The starting design is a nanobody modelled against the protein component of ribonuclease P from Saccharospirillaceae.

Target sequence: MQKPFGFRRDLRLLSPAQFRTVFDQVDVKAPAEHCLLLARHNSENRPRLGFILSKKNVRLAVQRNRIKRYAREYLRLHQQELPPLDIIFMGRKGLGSLSDAELHRLVRKQFEKLSRRARS

Starting nanobody: DVQLVESGGGLVQAGGSLRLSCAASGFDYDFYRMYWGRQAPGKGREWVSDIFVFIGWAYYASSVKGRFTISRDNAKNTLYLQMNNLKPEDTALYYCVKHYFTIYGDGLRVWGQGTQVTVSS

A model of the two together, with the target as the first chain:
């Protein structure tokens, strides 16, 4: 039985074209000290998530992978609560240094902010 | 402030090649992409090629795919467009654009002045 909570390829922004589409017309944004979320409503009737995590802002690959896991896990578990948005998660300085608890809380807070702003 | 200076344009015969450069200077924000656009006489602006600087992904308009290659030298803060097998319809003013976001999430675009490419038949 296929469950909706798996993080499948259809929940990812995978191509430069998809990223370009979001950047060309940002509908909703959620800035914070350590990250910036940019989003555009899509016609896919589901959220999709992509990342820009630079070595300049998040130096270690293990840190970048950890951030992706936390954000993807949130999306996987809460996808039915989110509007159909294409979302770019952009990392800022200090993001990689957050503890697991801090990162978990930041991810929840930023996605909730994004969801609220998308409904207004 | 951010400034962009294009160079490498000129007159070239069809089938020839040119390499355009876009030198960036001034203060940078944390997040950006860069792209090449062009404007032929009497026509609107056309997107040509895009690069997301921090992840290195490149994307091309169908009219130039396979003939043009975008690249970036981060040490020199310079964007390049290698143009091969040029056609008369590639004749245009070519400009680069830096697109970035502030800490407030405001999107900003900075445009270069452009460099002319003329392809004779």
């Amino acid at each position: 039985m296929q469950k909706p909570f798996g993080f499948r390829r259809d929940l990812r922004l995978l191509s430069p074209a998809q990223f370009r589409t979001v950047f060309d017309q940002v509908d909703v944004k959620a800035p914070a000290e350590h990250c910036l979320l940019l989003a555009r409503h899509n016609s896919e009737n589901r959220p999709r998530l992509g990342f820009i995590l630079s070595k300049k802002n998040v130096r270690l690959a293990v840190q970048r992978n950890r951030i992706k896991r936390y954000a993807r896990e949130y999306l996987r578990l809460h996808q039915q609560e989110l509007p159909p948005l294409d979302i770019i998660f952009m990392g800022r300085k200090g993001l990689g240094s957050l503890s697991d608890a801090e990162l978990h809380r930041l991810v929840r807070k930023q996605f909730e902010k994004l969801s609220r702003r998308a409904r207004s | 402030d951010v400034q962009l200076v294009e160079s490498g344009g000129g007159l070239v015969q069809a089938g020839g090649s040119l390499r355009l450069s876009c030198a960036a200077s001034g203060f940078d924000y944390d997040f950006y992409r860069m792209y090449w656009g062009r404007q032929a006489p009497g026509k609107g602006r056309e997107w040509v090629s895009d690069i997301f600087v921090f992840i290195g992904w490149a994307y091309y308009a169908s009219s130039v795919k396979g003939r043009f290659t975008i690249s970036r030298d981060n040490a020199k803060n310079t964007l390049y467009l290698q143009m091969n097998n040029l056609k008369p319809e590639d004749t245009a003013l070519y400009y680069c654009v830096k697109h970035y976001f502030t800490i407030y999430g405001d999107g900003l675009r900075v445009w270069g002045q452009g460099t002319q490419v003329t392809v004779s038949s």

Residues are numbered sequentially along each chain, not by an antibody scheme. The structures are predictions, and every verdict on binding is computed from their interfaces rather than measured.

The nanobody lays CDR2 against a target helix, with its F52 touching P16, F19, R20 and F23 there. Binder D50 pairs with target R20, and binder R33 and R109 with target D24. On the neighbouring strands, F31 of CDR1 meets target M90, while in CDR3, F101 reaches target L38 and D106 pairs with target K29.

## Candidate 1: F52L, I55F, Y104D

This candidate combines F52L and I55F in CDR2 with Y104D in CDR3. Between it and the starting design, the better predicted binder is the candidate. L52 keeps target F19, R20 and F23 while giving up P16. Where I55 only grazed target F51, F55 rests against target F19 and I52, and D104 turns a glancing contact with target K29 into a salt bridge. Either the added packing or the charge pair could be responsible. All three substitutions are carried forward as the parent sequence.

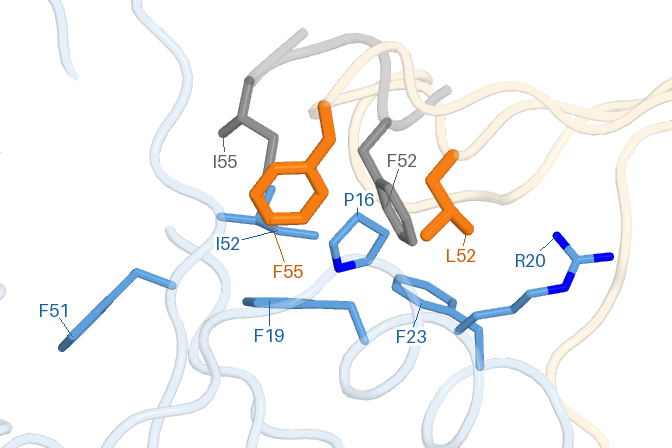
F52L and I55F, old side chains in gray and new in orange, with target P16, F19, R20, F23, F51 and I52 in blue. In every panel, a dashed line is a polar contact in that particular model; the text follows the consensus of the predictions, so the two can differ.

## Candidate 2: L52Q, F54W, Y59D

The binder bearing L52Q, F54W and Y59D, all in CDR2, is predicted to engage the target far less tightly than the parent sequence. In the parent, L52 and Y59 lie on the target helix and F54 covers target I52, L53 and S54. The candidate cannot be placed reliably, so there are no new contacts to tell us which substitution does the damage.

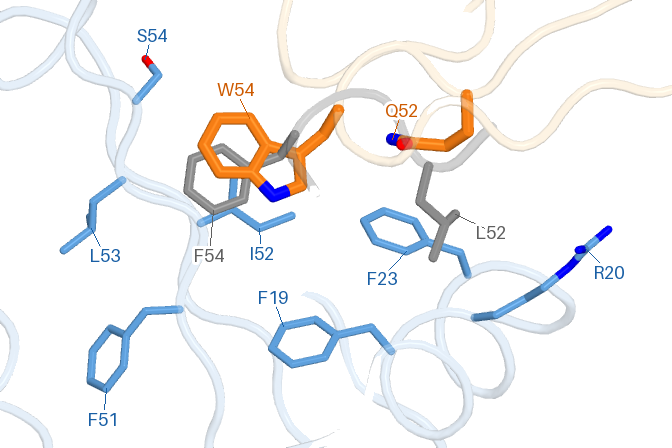
F54W and L52Q with target F19, R20, F23 and F51 through S54.

## Candidate 3: F31I

In CDR1, F31I lowers the predicted affinity. The phenylalanine spans target L36, M90, G91 and R92, whereas isoleucine reaches only target I52 and M90. A broad ring probably covers this surface better than a short, branched chain.

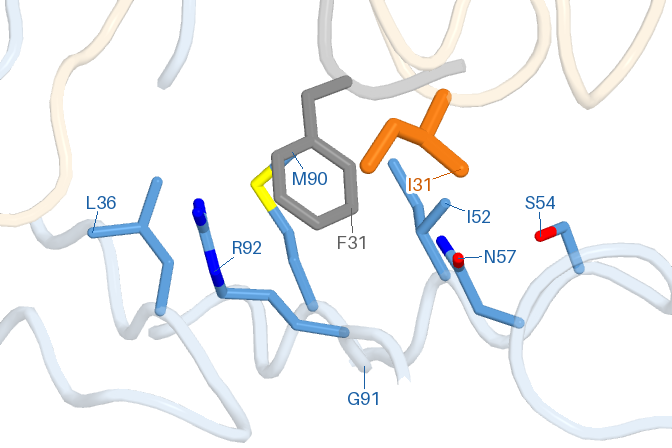
F31I among target L36, I52, M90, G91 and R92.

## Candidate 4: D30G

Of the parent sequence and the CDR1 variant D30G, the parent is the better binder in the model. D30 sits against target S54 and hydrogen bonds to it, while glycine makes no lasting contact. The lost bond is a plausible cause, perhaps along with a floppier loop.

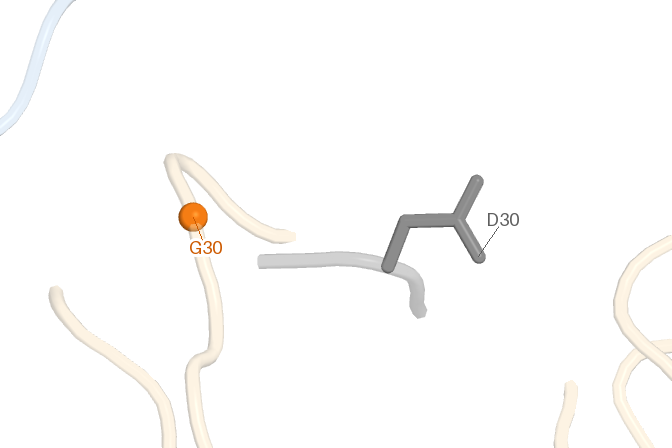
D30G, with the old binder laid onto the new pose and no target residue near enough to draw.

## Candidate 5: D50Y, W57P

With D50Y and W57P in CDR2, the nanobody is expected to hold the target much more weakly than the parent sequence does. The pair removes the carboxylate that bridges to target R20 and the ring lying over target S15, P16 and F19. Proline may also distort the backbone, but no dependable pose emerges and the effects cannot be separated.

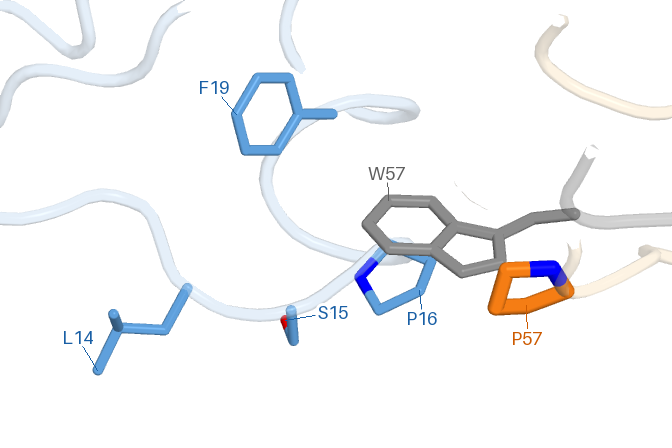
W57P beside target L14, S15, P16 and F19.

## Candidate 6: F54A, W57F

Together, the CDR2 substitutions F54A and W57F leave predicted affinity about where it was. A54 touches target F19 instead of I52 through S54, and F57 lets go of the start of the target helix. The nanobody shifts: its D30 hydrogen bonds to target N57, its L52 reaches target P16, and its F55 trades target I52 for L14. These gains may offset the losses. The parent sequence is kept.

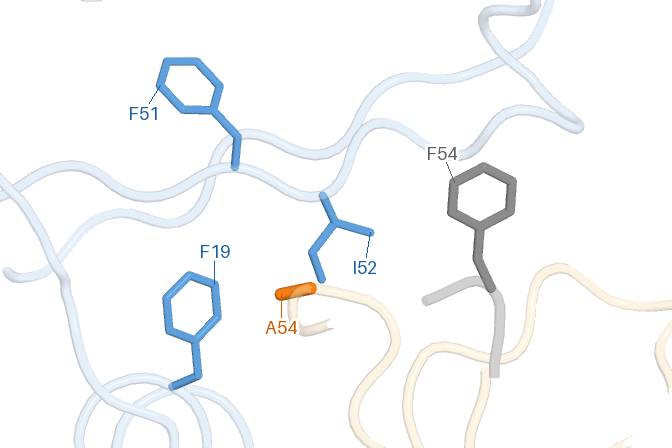
F54A near target F19, F51 and I52, with the old binder laid onto the new pose.

## Candidate 7: L52D, Y59D, F101W

Here L52D and Y59D in CDR2 accompany F101W in CDR3, and the parent sequence is by far the better predicted binder. W101 keeps target F23, V26 and L38 and adds L36 and M90. However, D52 loses the target helix, D59 only brushes target R20, and binder F54 slips off target L53 and S54. The likely reading is that carboxylates cannot replace packing on this helix, even with an arginine nearby.

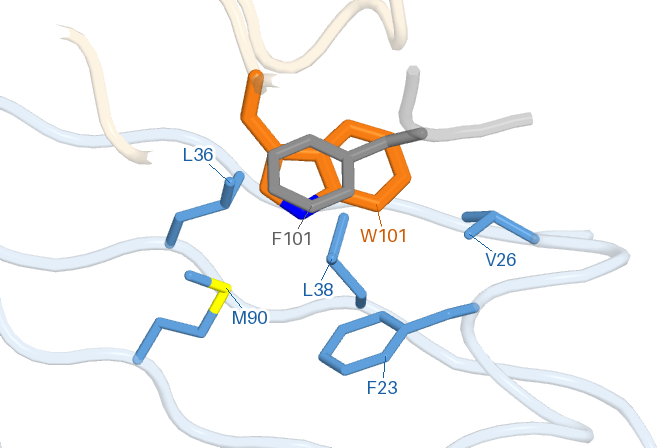
F101W with target F23, V26, L36, L38 and M90, the old binder superposed on the new pose.

## Candidate 8: T102K

The binder bearing T102K in CDR3 is modelled to engage about as tightly as the parent sequence, which stays. T102 touches target Q25 and hydrogen bonds to the backbone of target V26. Lysine keeps neither contact, suggesting that they contribute little.

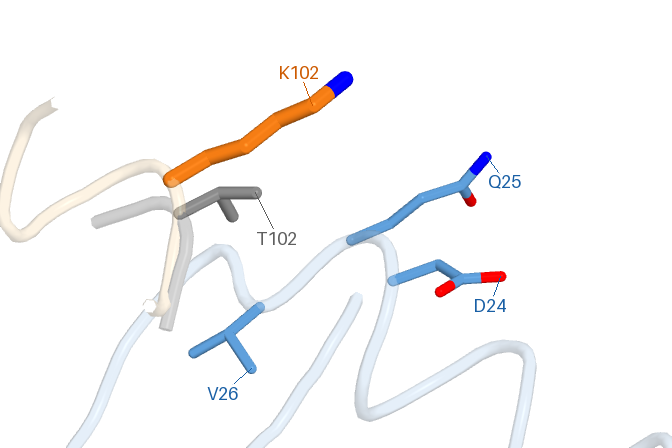
T102K beside target D24, Q25 and V26.

## Candidate 9: D30Y

The CDR1 substitution D30Y sharply reduces predicted affinity. Instead of bonding to target S54, the tyrosine lies against target M90 and R92, hydrogen bonding to R92 and the G91 backbone. These contacts look respectable and do not explain the drop. Since glycine also loses ground here, the aspartate itself may matter, through its hydrogen bond or its charge.

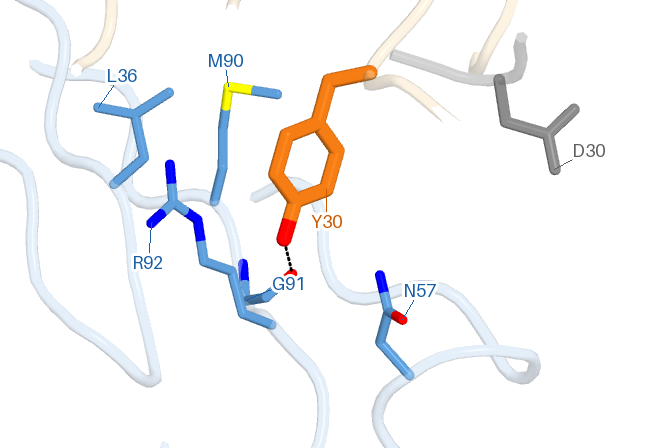
D30Y near target L36, N57, M90, G91 and R92, with the old binder laid onto the new pose.

## Candidate 10: F31R

Set against the CDR1 variant F31R, the parent sequence is predicted to bind better. The ring's packing on target L36 and M90 through R92 gives way to a positive charge close to target R92. Framework W47 gains contact with target R20, apparently without compensating. As with isoleucine, losing the ring seems costly, and here repulsion may add to the cost.

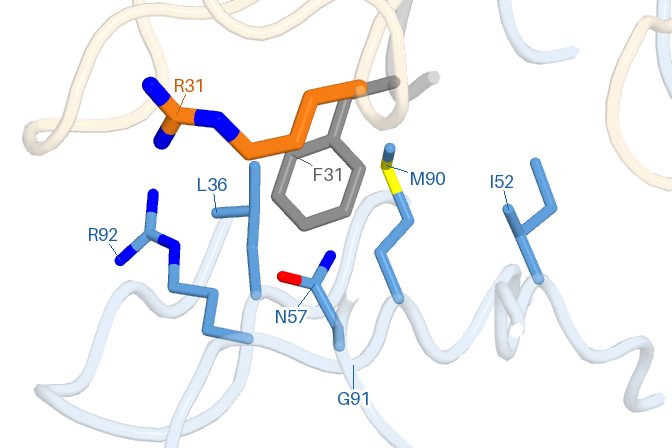
F31R among target L36, I52, N57, M90, G91 and R92.

## Candidate 11: L52G, F54L

Carrying L52G and F54L in CDR2, the binder is computed to engage far less tightly than the parent sequence. Glycine removes the side chain that meets target F19, R20 and F23, and leucine replaces the ring over target I52 through S54. There is no trustworthy pose to inspect. Since alanine at binder position 54 was tolerated alongside W57F, L52G is the likelier culprit, though it is not isolated.

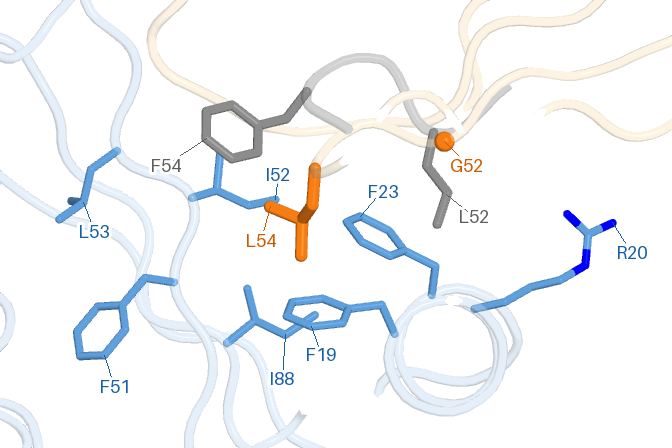
F54L and L52G laid onto the earlier design's pose, near target F19, R20, F23, I52 and L53.

## Candidate 12: D30N, R33E, L52I

Combining D30N and R33E in CDR1 with L52I in CDR2 greatly decreases predicted affinity. N30 removes a charge beside target S54, E33 puts an acid where arginine paired with target D24, and binder I52 brings a differently branched chain to the helix site. Any of these could hurt, and the pose is too uncertain to choose among them.

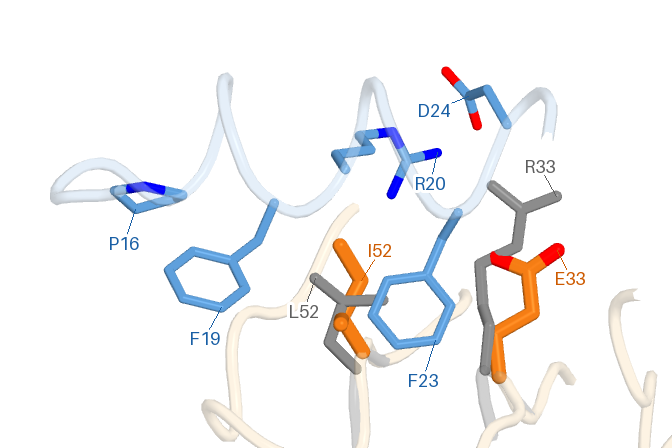
R33E and L52I laid onto the earlier design's pose, with target P16, F19, R20, F23 and D24.

## Candidate 13: W57A, I103Y

Between the parent sequence and a candidate with W57A in CDR2 and I103Y in CDR3, the prediction favors the candidate. A57 retains target P16 but not S15 or F19. Binder position 103 leaves target V26 and V28, its partners in the parent, to lie against target E33 and make a backbone hydrogen bond to target R92. Binder L52 and F55 close in on target P16 and F101 reaches target M90, although F55 loses target I52. The gain may come from this resettling of both loops, and both substitutions enter the parent sequence.

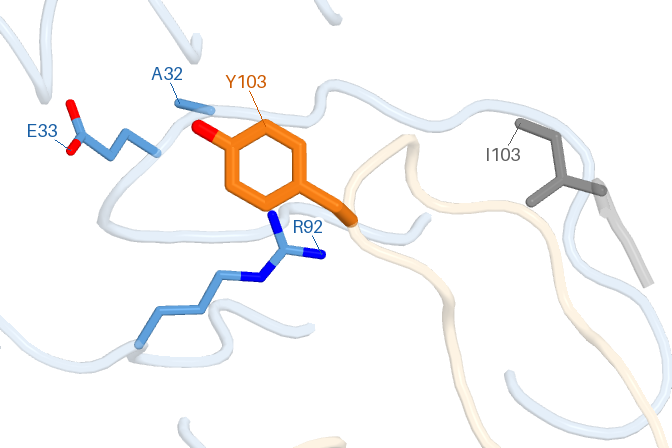
I103Y with target A32, E33 and R92, the old binder superposed on the new pose.

## Candidate 14: H99E

The binder bearing H99E in CDR3 is predicted to engage the target far more tightly than the parent sequence. Neither the parent's histidine nor the glutamate makes a persistent target contact, so direct contacts offer no explanation. An extra negative charge may suit a target rich in arginine and lysine, or it may help set the loop's shape. This becomes the parent sequence.

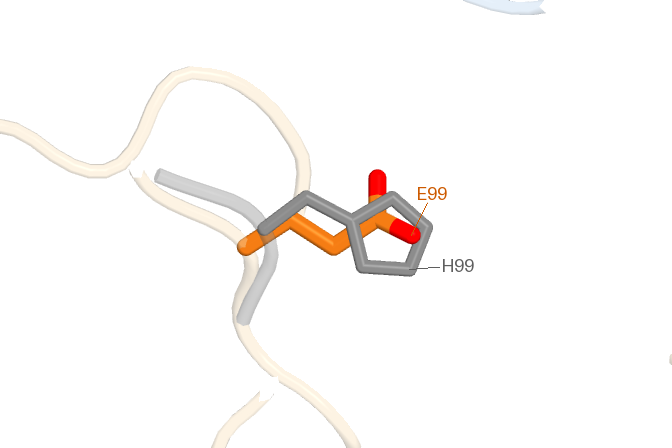
H99E, with no target residue close enough to be drawn.

## Candidate 15: D50E

In CDR2, D50E causes a large fall in predicted affinity. Both acids form the salt bridge to target R20, but elsewhere binder D28 loses its bridge to target K56 and Y103 stops packing against target A32 and E33. Accommodating the extra methylene may nudge the nanobody enough to loosen distant contacts.

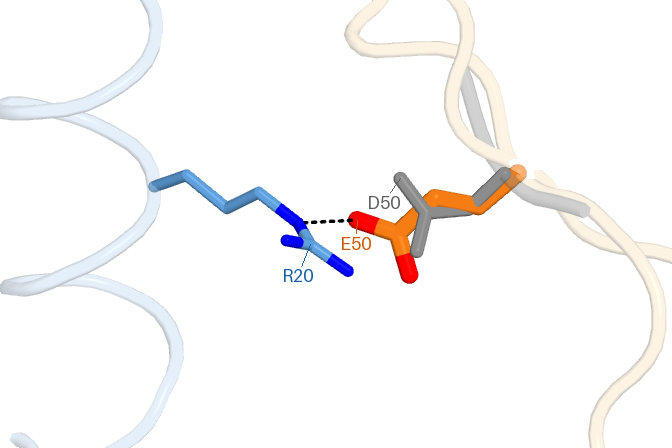
D50E with target R20.

## Candidate 16: L52W

Of the parent sequence and the CDR2 variant L52W, the parent is much the stronger predicted binder. Tryptophan keeps target R20 and F23 but loses P16. Binder F54 comes off target L53, and Y103 loses target A32 and its bond to the E33 backbone. New packing of F101 on target V26 and Y103 on target R92 seems insufficient, and the indole is probably too bulky for the site.

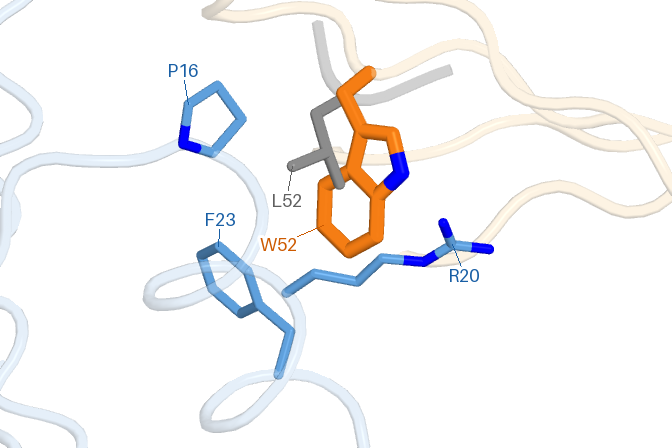
L52W against target P16, R20 and F23.

## Candidate 17: R33L, F55N, Y103R

With R33L in CDR1, F55N in CDR2 and Y103R in CDR3, the binder is expected to engage far more weakly than the parent sequence. L33 touches target P16 instead of pairing with D24, N55 exchanges target P16 and F19 for a glancing contact with L14, and R103 keeps only the backbone bond to target R92. The nanobody shifts, bringing its Y32 onto target F19 and I52 but breaking the bridge from its D50 to target R20. Losing both salt bridges to the helix probably matters, though no single substitution can be blamed.

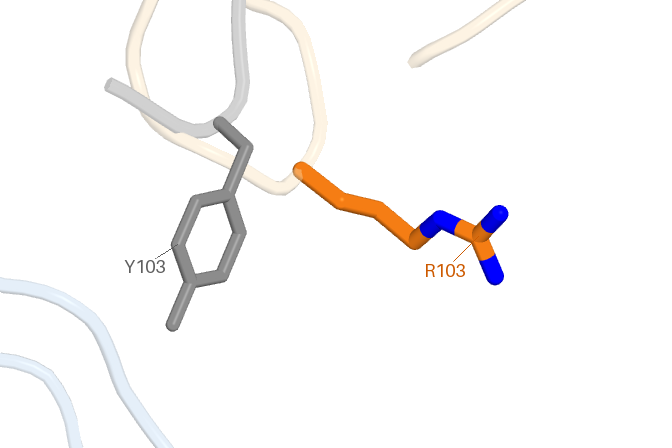
Y103R, with the old binder laid onto the new pose and no target residue within drawing range.

## The resulting design

The best design is candidate 14, which carries F52L, I55F, W57A, H99E, I103Y and Y104D and is predicted to bind far better than the start, with a confidently modelled interface.

Final nanobody: DVQLVESGGGLVQAGGSLRLSCAASGFDYDFYRMYWGRQAPGKGREWVSDILVFFGAAYYASSVKGRFTISRDNAKNTLYLQMNNLKPEDTALYYCVKEYFTYDGDGLRVWGQGTQVTVSS

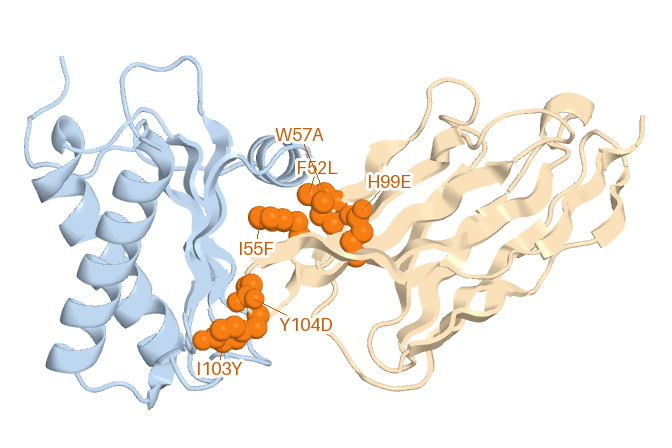
The whole final complex, target in pale blue and binder in pale orange, with side chains that differ from the start as orange spheres.

## What this target wants

The predictions favor hydrophobic cover for target P16, F19 and F23, supplied by a medium-sized leucine at binder position 52 and rings at 55 and 101. Beside it sit two salt bridges, binder D50 to target R20 and binder R33 to target D24. In CDR3, F101 extends onto target L36, L38 and M90, and Y103 meets target A32, E33 and R92. The large rings at binder positions 54 and 57 appear more negotiable, as does T102.

Well-placed acids are also favored. Binder D28 and D30 end up paired with target K56, and D106 with target K29, while E99 gives the clearest predicted gain from one substitution despite having no lasting contact. At binder position 31, phenylalanine is preferred to isoleucine or arginine, although it is not among the final contacts.

The predictions argue against lengthening binder D50, replacing D30 with glycine or tyrosine, or putting tryptophan at 52. Glycine and polar residues at 52, tried only in combinations, also look best avoided: even on this basic target, that position seems to need a nonpolar side chain that fits.